The target was an HMA2 domain-containing protein from Treponema sp.

Target sequence: MNISSFFPGRIRIRDEVLKDAEISGALRAAIESHEAIKNIDHNLRTGSVLIEYYVSKLPVEKLLTFQKELMELQQLCEHYNGKDKSAILKKIGELKEKLAL

Starting antibody Fv, numbered sequentially along each chain: VH: EVQLQQPGPVLVKPGPSVKISCKASGFTDTNVADHWVKQSHGKSLEWIGLVYPDDGTTYYNQQFKGKATLTVDTSSSTAYMDLNSLTSEDSAVYYCTREYLSDPDADVWGTGTTVTVSS VL: QIVLTQSPALMAASPGEKVTITCSVSSSVILYDVHWYQQKSETSPKPWIYGTEKLESGVPVRFSGSGSGTSYSLTISSMEAEDAATYYCQQPLPLSFTFGGGTKLEIK

The predicted pose of the binder on its target:
């Protein structure tokens, strides 16, 4: 699960796993309630999640503090076989809990 | 048919400024970002910055802050890039490109404008 | 501060030849994709490969992308005359789309 574009106030994540409505929906649910998030738009056809956020509440330096969790999620997505999504959904749940702190 | 129309070649002297237009036509989606890209002859592409046409918000590549100014005129559906203090290093092809925020596969590139700064 | 270095800068290939173009990234950014653009003479760049390995719509299957870490490549399994173009690698970074220097591919 990789960043396909990154501009101030806007991150696009694109991956084949995000064509799955359950995985894409879980990712949205994990991040949409965070105070820094302005809007989330996803496109199942392209496997794209666009995250709009308030720059003052989430500077780039703070985003980098989650790099370990994002790398672990990326590794799970690389091994995704199209059928067993339980490990991915669990990691997204862990990310949600960490973002709430 | 969607298009981003830019002017043809421009020949200018060092020192003054030049303003390049990018007229959008055929677009029905307003959830977009307009980017500007520099391509020096025989060299790679450099991202200059972006503007959001709906509110005029801009972000710049640090290397182009003070060199380029990006604006929009929503009434004419036209984005503008102003390059100031022209030198021979500003000689390049400049592209505008429109990103659809809802569809990453639908990006559109402008026709390009060649700027030649000669003494 | 990331630099993308493409090699070779210029090459030629006969029809049917396998072509490999490389893109080296100055530091490993594991969370970012490498994208490829095709540019033909006097036209704007076209998106060609995204997400390191995924072909844009309409791109012939003879094209492929691969790589990880600091080393990425675009491969044409069998060169065709229409593949003559300049190819750029690109990495999306905050406030900078970083492009490689380009590889001009000519037909023999």
């Amino acid at each position: 699960m990789n960043i396909s574009s990154f501009f101030p106030g806007r991150i696009r994540i694109r991956d084949e796993v995000l064509k799955d409505a359950e995985i894409s929906g879980a990712l949205r649910a994990a991040i949409e309630s965070h105070e820094a998030i302005k809007n989330i738009d996803h496109n199942l056809r392209t496997g794209s999640v666009l995250i709009e956020y308030y720059v003052s509440k989430l500077p780039v330096e703070k985003l980098l503090t989650f790099q370990k969790e994002l790398m672990e999620l990326q590794q799970l997505c690389e091994h995704y076989n199209g059928k067993d999504k339980s490990a991915i959904l669990k990691k997204i749940g862990e990310l949600k809990e960490k973002l709430a702190l | 048919e969607v298009q981003l129309q830019q002017p043809g070649p421009v020949l200018v002297k060092p020192g003054p400024s030049v303003k390049i237009s990018c007229k959008a036509s055929g677009f029905t989606d307003t959830n977009v970002a307009d980017h500007w890209v520099k391509q020096s002859h025989g060299k790679s592409l450099e991202w200059i910055g972006l503007v959001y046409p709906d509110d005029g918000t801009t972000y710049y590549n640090q290397q182009f802050k003070g060199k380029a100014t990006l604006t929009v005129d929503t009434s004419s559906s036209t984005a503008y890039m102003d390059l100031n203090s022209l030198t021979s290093e500003d000689s390049a092809v400049y592209y505008c490109t429109r990103e659809y925020l809802s569809d990453p596969d639908a990006d559109v590139w402008g026709t390009g404008t060649t700027v030649t700064v000669s003494s | 501060q990331i630099v993308l270095t493409q090699s070779p800068a210029l090459m030629a290939a006969s029809p049917g030849e396998k072509v490999t173009i490389t893109c080296s990234v100055s530091s490993s950014v594991i969370l970012y994709d490498v994208h490829w653009y095709q540019q033909k003479s006097e036209t704007s760049p076209k998106p060609w490969i995204y997400g390191t390995e995924k072909l844009e719509s309409g791109v012939p299957v003879r094209f492929s992308g691969s790589g990880s870490g600091t080393s990425y490549s675009l491969t044409i399994s069998s060169m065709e005359a229409e593949d003559a173009a300049t190819y750029y690698c690109q990495q999306p970074l905050p406030l900078s789309f970083t492009f490689g220097g380009g590889t001009k591919l000519e037909i023999k």

All structures and effects on binding described here were computed rather than measured, and may be mistaken.

The first variant, light V29→S in CDR-L1, was predicted to strengthen binding and became the current lead. Neither side chain made a steady contact with the target, so the local contacts did not explain the gain. Elsewhere, light K54 formed a salt bridge with target E16, while heavy E99 and D105 lost theirs with target R12 and R14.

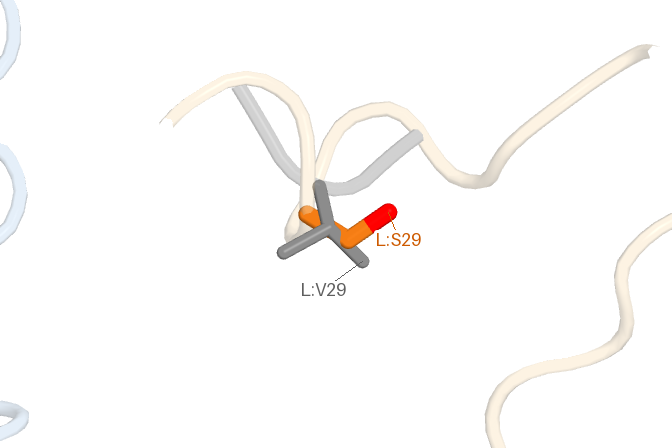
Light V29→S, with no target residue near enough to draw; throughout the close-ups, the old side chain is gray, the new one orange and target residues blue. Only one of the repeated predictions is pictured each time, with dashes for its possible hydrogen bonds; some don't hold up in repeat predictions, and the text doesn't count them.

Light L31→D, in the same loop, was predicted to weaken binding. The leucine had rested against the target's helical residues Q67, L70, M71 and Q74, while its backbone hydrogen-bonded to that of target I3. Aspartate kept only a glancing contact with Q74, probably because a charged group was poorly suited to this partly nonpolar surface.

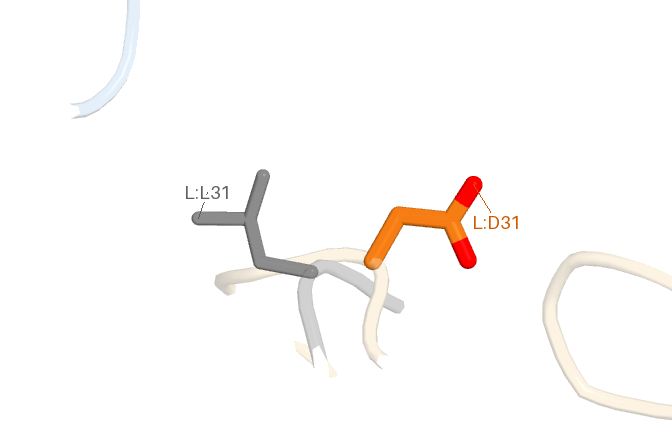
Light L31→D, with the old binder superimposed on the new pose and no target residue in range.

Next door, light Y32→L was predicted to destabilize the complex. The tyrosine had lain against target I3 and F6, whereas leucine merely grazed target Q74. The antibody moved, and light L31 and D33 lost their backbone hydrogen bonds to I3. The ring may have helped hold the loop against that target strand.

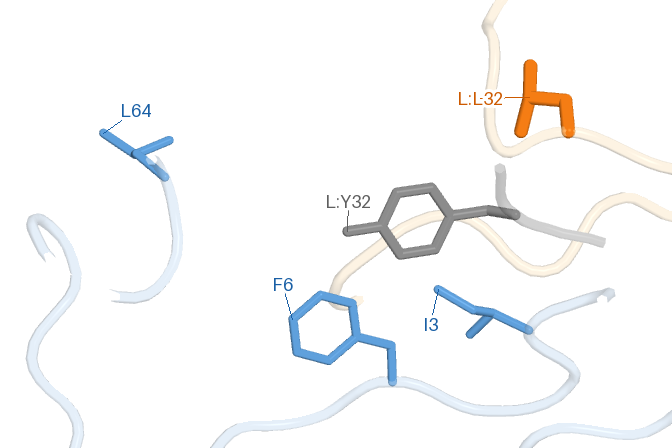
Light Y32→L near target I3, F6 and L64.

With light L31→T, binding was predicted to weaken. Threonine preserved the backbone bond to target I3 and hydrogen-bonded to target Q74, but no longer reached Q67, L70 or M71. The added polar contact apparently did not make up for the lost hydrophobic packing.

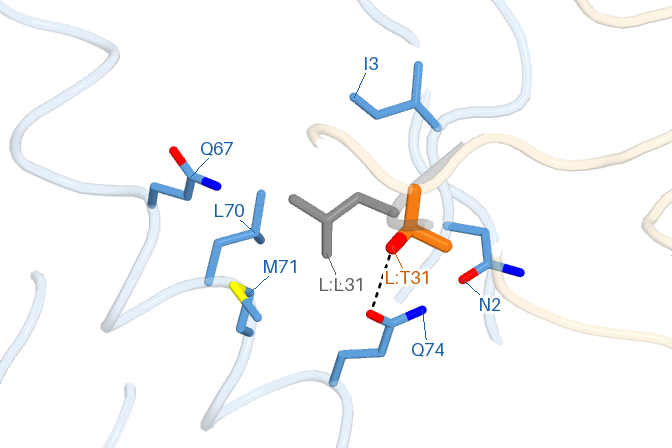
Light L31→T beside target I3, Q67, L70, M71 and Q74.

Heavy L50→R, in CDR-H2, was predicted to destabilize the complex severely. The leucine had been one of the residues surrounding target F7. The variant could not be placed on the target with confidence, so its contacts could not be interpreted, though a long, charged side chain would plausibly fit badly beside a sheltered phenyl ring.

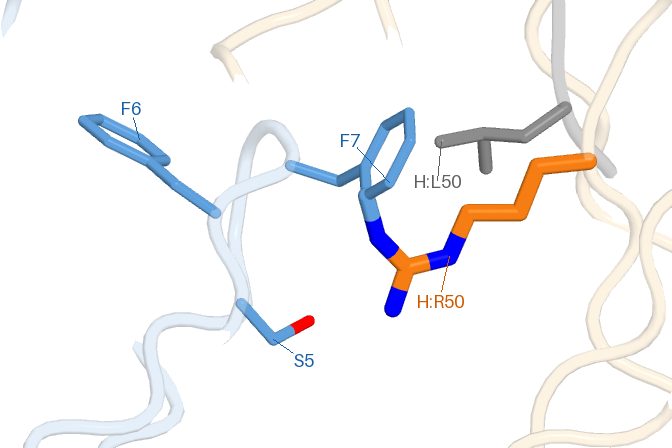
Heavy L50→R near target S5, F6 and F7.

Heavy Y52→L/D103→Q, spanning CDR-H2 and CDR-H3, was predicted to weaken binding greatly. Heavy Y52 had leaned on target R10 and heavy D103 had hydrogen-bonded to target N43; their replacements only brushed target P8 and R45, respectively. The antibody repositioned, and heavy L101 lost its hold on target R10 and R12. This variant alone could not apportion the loss between the replacements.

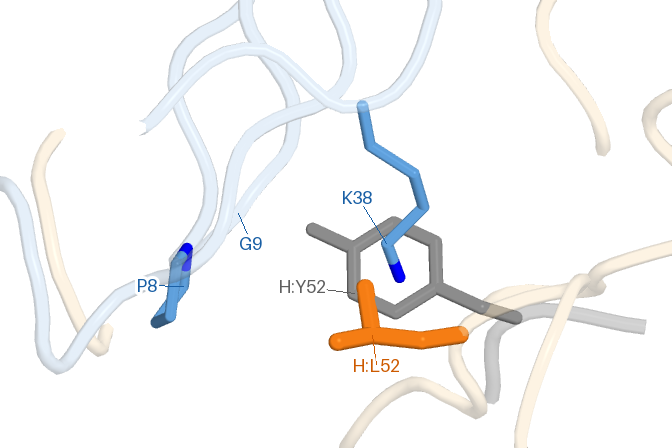
Heavy Y52→L near target P8, G9 and K38, with the old binder superimposed on the new pose.

Heavy N31→H/light L31→P was predicted to strengthen binding substantially, and the pair was carried forward. In CDR-H1, the asparagine's marginal contacts with target R10 and E52 gave way to a histidine hydrogen bond with E52. Light P31 retained the backbone bond to target I3 and the packing against L70, M71 and Q74, though not Q67, and light D33 gained a hydrogen bond to target S4. Proline may have stiffened the loop while keeping the nonpolar character that aspartate and threonine lacked, but neither replacement was tested alone.

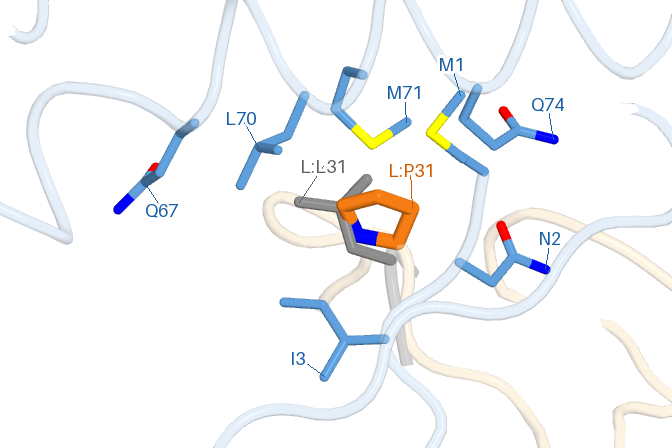
Light L31→P among target I3, Q67, L70, M71 and Q74.

In CDR-L3, light P92→I was predicted to destabilize the complex. Isoleucine touched target S4 and S5 just as proline had, but the antibody settled differently. Light P31 lost its backbone bond to target I3, and heavy L101 left target R10 for D41. Proline's contribution may therefore have lain in shaping the loop.

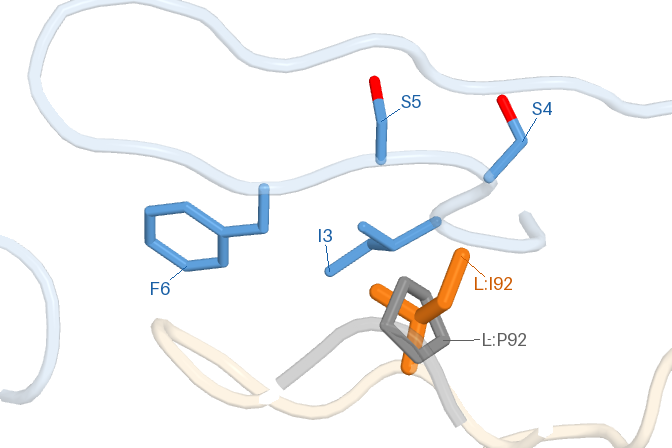
Light P92→I beside target I3, S4, S5 and F6.

Weaker binding was predicted for heavy Y100→D in CDR-H3. Both side chains were at the very edge of contact with target R12, and the aspartate formed no salt bridge with it. The contacts offered no clear reason for the loss.

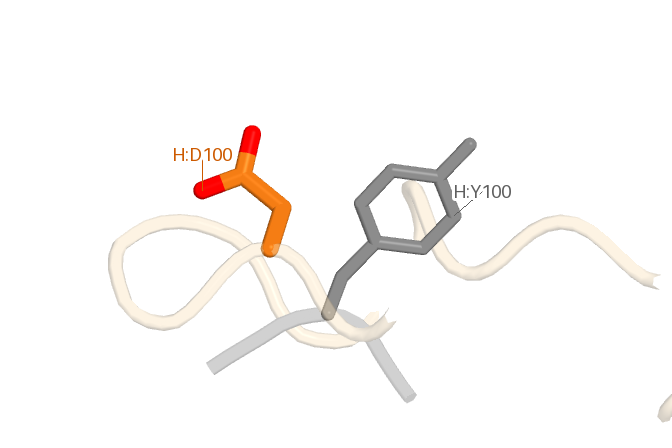
Heavy Y100→D, with no target residue close enough to show.

Heavy E99→A was predicted to destabilize the complex. The glutamate had touched target F7, while alanine made no persistent target contact, and light D33 also lost its packing against target N2. The methyl group was probably too short to reach across the interface.

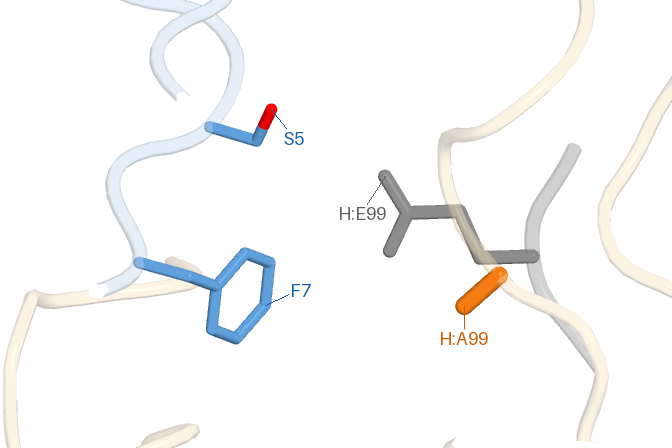
Heavy E99→A near target S5 and F7.

Heavy Y52→W was predicted to stabilize the complex and became the current lead. Where tyrosine had rested only on target R10, tryptophan covered F7, G9 and R10 and hydrogen-bonded to the backbone of P8. Its broad ring and indole NH seemed well matched to this target turn, which leucine had hardly reached in the earlier paired variant. Light S29 also gained a hydrogen bond to target Q67, and light P94 a contact with target V60.

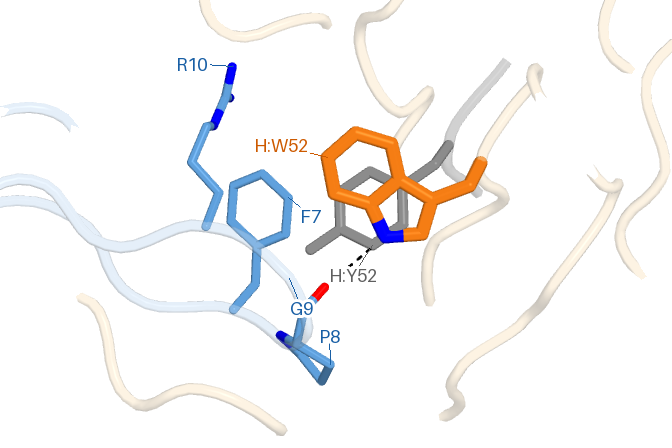
Heavy Y52→W against target F7, P8, G9 and R10, with the old binder superimposed on the new pose.

For light I30→D/D33→Y, the prediction was a marked weakening of binding. Light D30 kept the isoleucine's contact with target Q67 and added M71. Light Y33 still touched target N2 and bonded to the I3 backbone, but lacked the aspartate's hydrogen bonds to N2 and S4. The antibody shifted, and heavy D103 lost its salt bridge to target R14. A bulky ring may have crowded this polar spot, although the effect of light D30 could not be separated out.

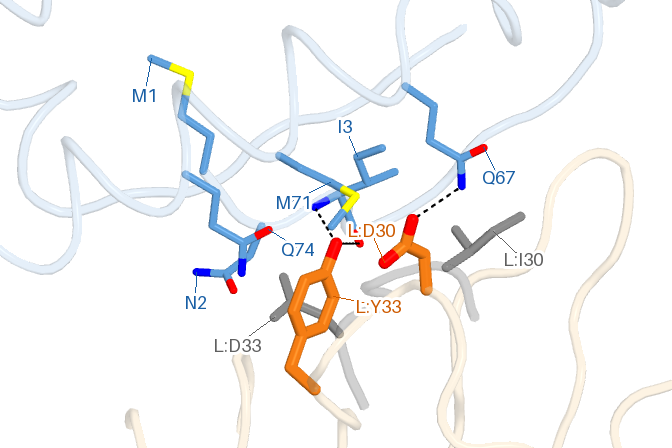
Light I30→D/D33→Y near target N2, I3, Q67 and M71, with the old binder superimposed on the new pose.

Heavy D103→E was predicted to destabilize the complex sharply. In the current lead, the aspartate formed salt bridges with target R12 and R14 and hydrogen bonds with T46 and S48. Glutamate merely lay against target N43, and heavy L101 lost its backbone bond to R12. Since the charge was unchanged, the extra methylene probably carried the carboxylate out of position.

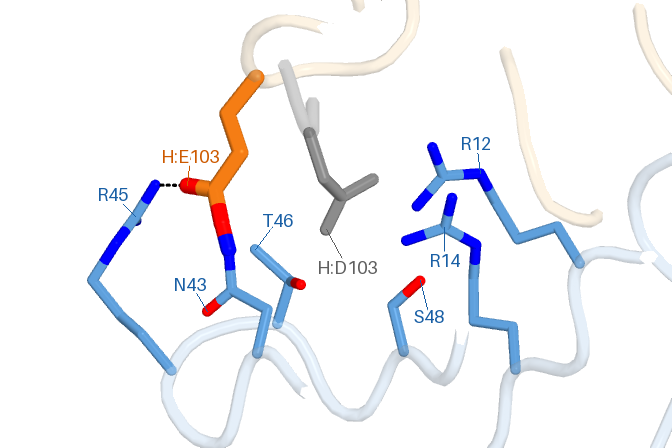
Heavy D103→E among target R12, R14, N43, T46 and S48.

Heavy L101→E/D103→E was predicted to weaken binding considerably. Heavy E101 formed a salt bridge with target R12, in place of the leucine's backbone bond to that residue and its packing against R10. Heavy E103 paired with target R45, and heavy D105 with R14. These new ion pairs apparently could not substitute for the aspartate's network. Because heavy D103→E was already costly alone, little could be concluded about heavy L101→E.

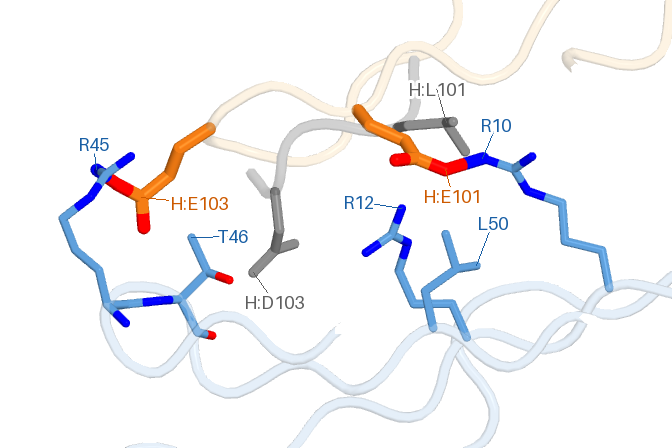
Heavy L101→E/D103→E near target R10, R12, R45 and T46, with the old binder superimposed on the new pose.

A large destabilization of the complex was predicted for heavy A33→N in CDR-H1. The alanine had sat just within reach of target F7. Asparagine hydrogen-bonded to target S5, but heavy E99 lost its own bond to that serine, heavy W52 its bond to the target P8 backbone, and heavy L101 its contact with target R10. The larger side chain seemed to gain its bond at the expense of its neighbours.

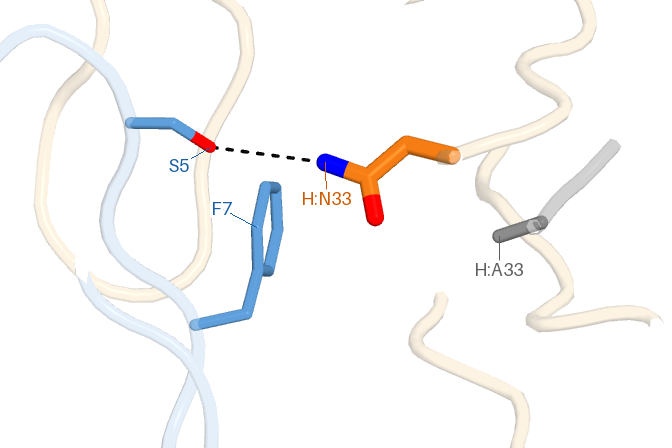
Heavy A33→N near target S5 and F7, with the old binder superimposed on the new pose.

Heavy Y59→M, in CDR-H2, was predicted to weaken binding markedly. Tyrosine had spanned target P8 and V55, while methionine reached only P8, and heavy W52 lost contact with target R10. A flat, rigid ring probably suited the proline surface better than a flexible chain did.

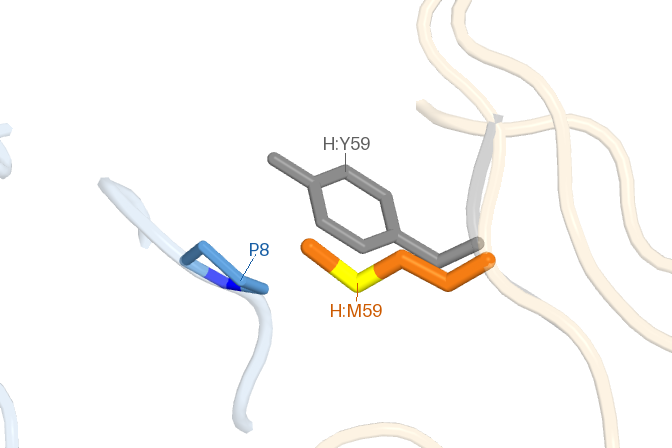
Heavy Y59→M beside target P8, with the old binder superimposed on the new pose.

On its own, heavy D103→Q was predicted to destabilize the complex greatly. Glutamine gave up the aspartate's interactions with target R12, R14, T46 and S48 and only skimmed R45. The antibody moved, heavy L101 came away from target R10 and R12, and heavy W52 lost its bond to target P8. Taken with the glutamate result, this suggested that the site needed a carboxylate on a short side chain.

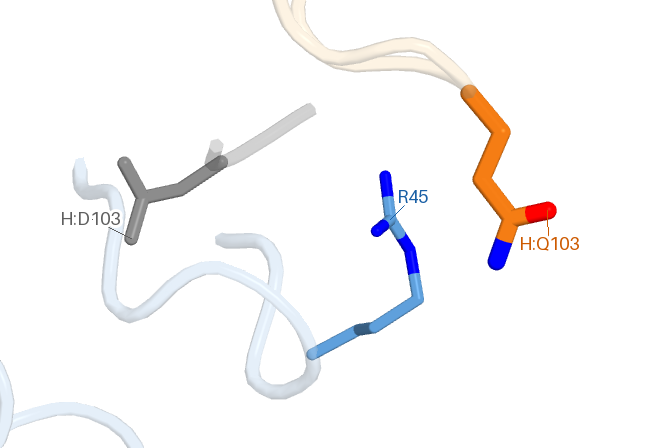
Heavy D103→Q near target R45, with the old binder superimposed on the new pose.

Light Y32→S/P92→G was predicted to weaken binding substantially. Serine kept only faint contact with target N2 and I3, where tyrosine had pressed against I3. Glycine traded the proline's contacts with target S4 and S5 for a backbone hydrogen bond to F6. Heavy W52 also lost target F7, and heavy L101 its bond to target R12. Removing both rings may have loosened the light-chain loops, consistent with the earlier replacements at these positions, but their separate shares were unknown.

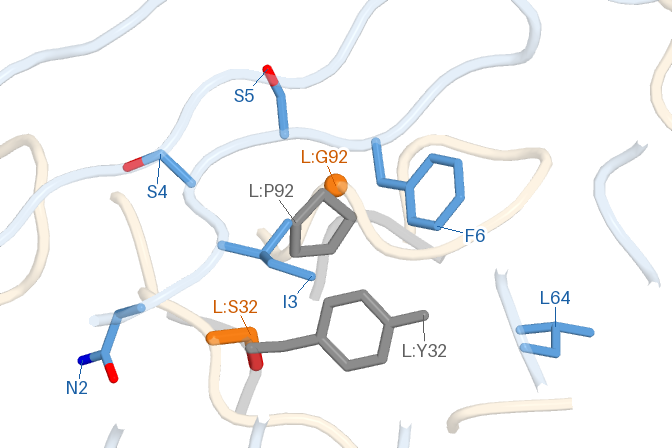
Light Y32→S/P92→G near target N2, I3, S4, S5 and F6.

The best design overall carried heavy N31→H/Y52→W and light V29→S/L31→P. It had a confidently modelled interface and was predicted to bind much more strongly than the starting antibody.

Final sequence: VH: EVQLQQPGPVLVKPGPSVKISCKASGFTDTHVADHWVKQSHGKSLEWIGLVWPDDGTTYYNQQFKGKATLTVDTSSSTAYMDLNSLTSEDSAVYYCTREYLSDPDADVWGTGTTVTVSS VL: QIVLTQSPALMAASPGEKVTITCSVSSSSIPYDVHWYQQKSETSPKPWIYGTEKLESGVPVRFSGSGSGTSYSLTISSMEAEDAATYYCQQPLPLSFTFGGGTKLEIK

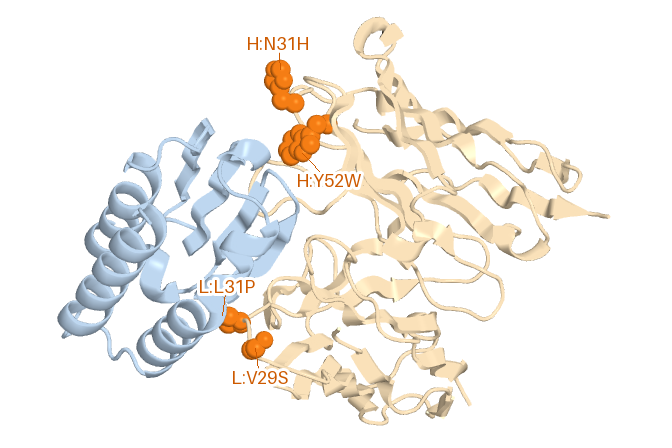
The final complex, with the target in pale blue, the binder in pale orange and side chains that differ from the start as orange spheres.

Taken together, the predictions favored a mostly nonpolar enclosure for target F7 and P8, supplied by heavy H35, L50, W52 and Y59 and light L95 and F97. Aromatic rings were preferred at heavy 52 and 59, with a small residue at heavy 33 and leucine rather than arginine at heavy 50. On the target's basic face, they favored aspartate at heavy 103 to engage R12, R14, T46 and S48, and glutamate over alanine at heavy 99, which in the final model reached target S5 and R10.

Along the target's N-terminal strand, the favored arrangement had light 31 and D33 bonding to the I3 backbone, an aromatic ring at light 32 and proline at light 92. Light 31 did best with a nonpolar side chain against target L70 and M71. The predictions argued against polar residues there, against lengthening heavy D103 with or without its charge, and against adding a hydrogen bond or salt bridge at the cost of contacts already in place.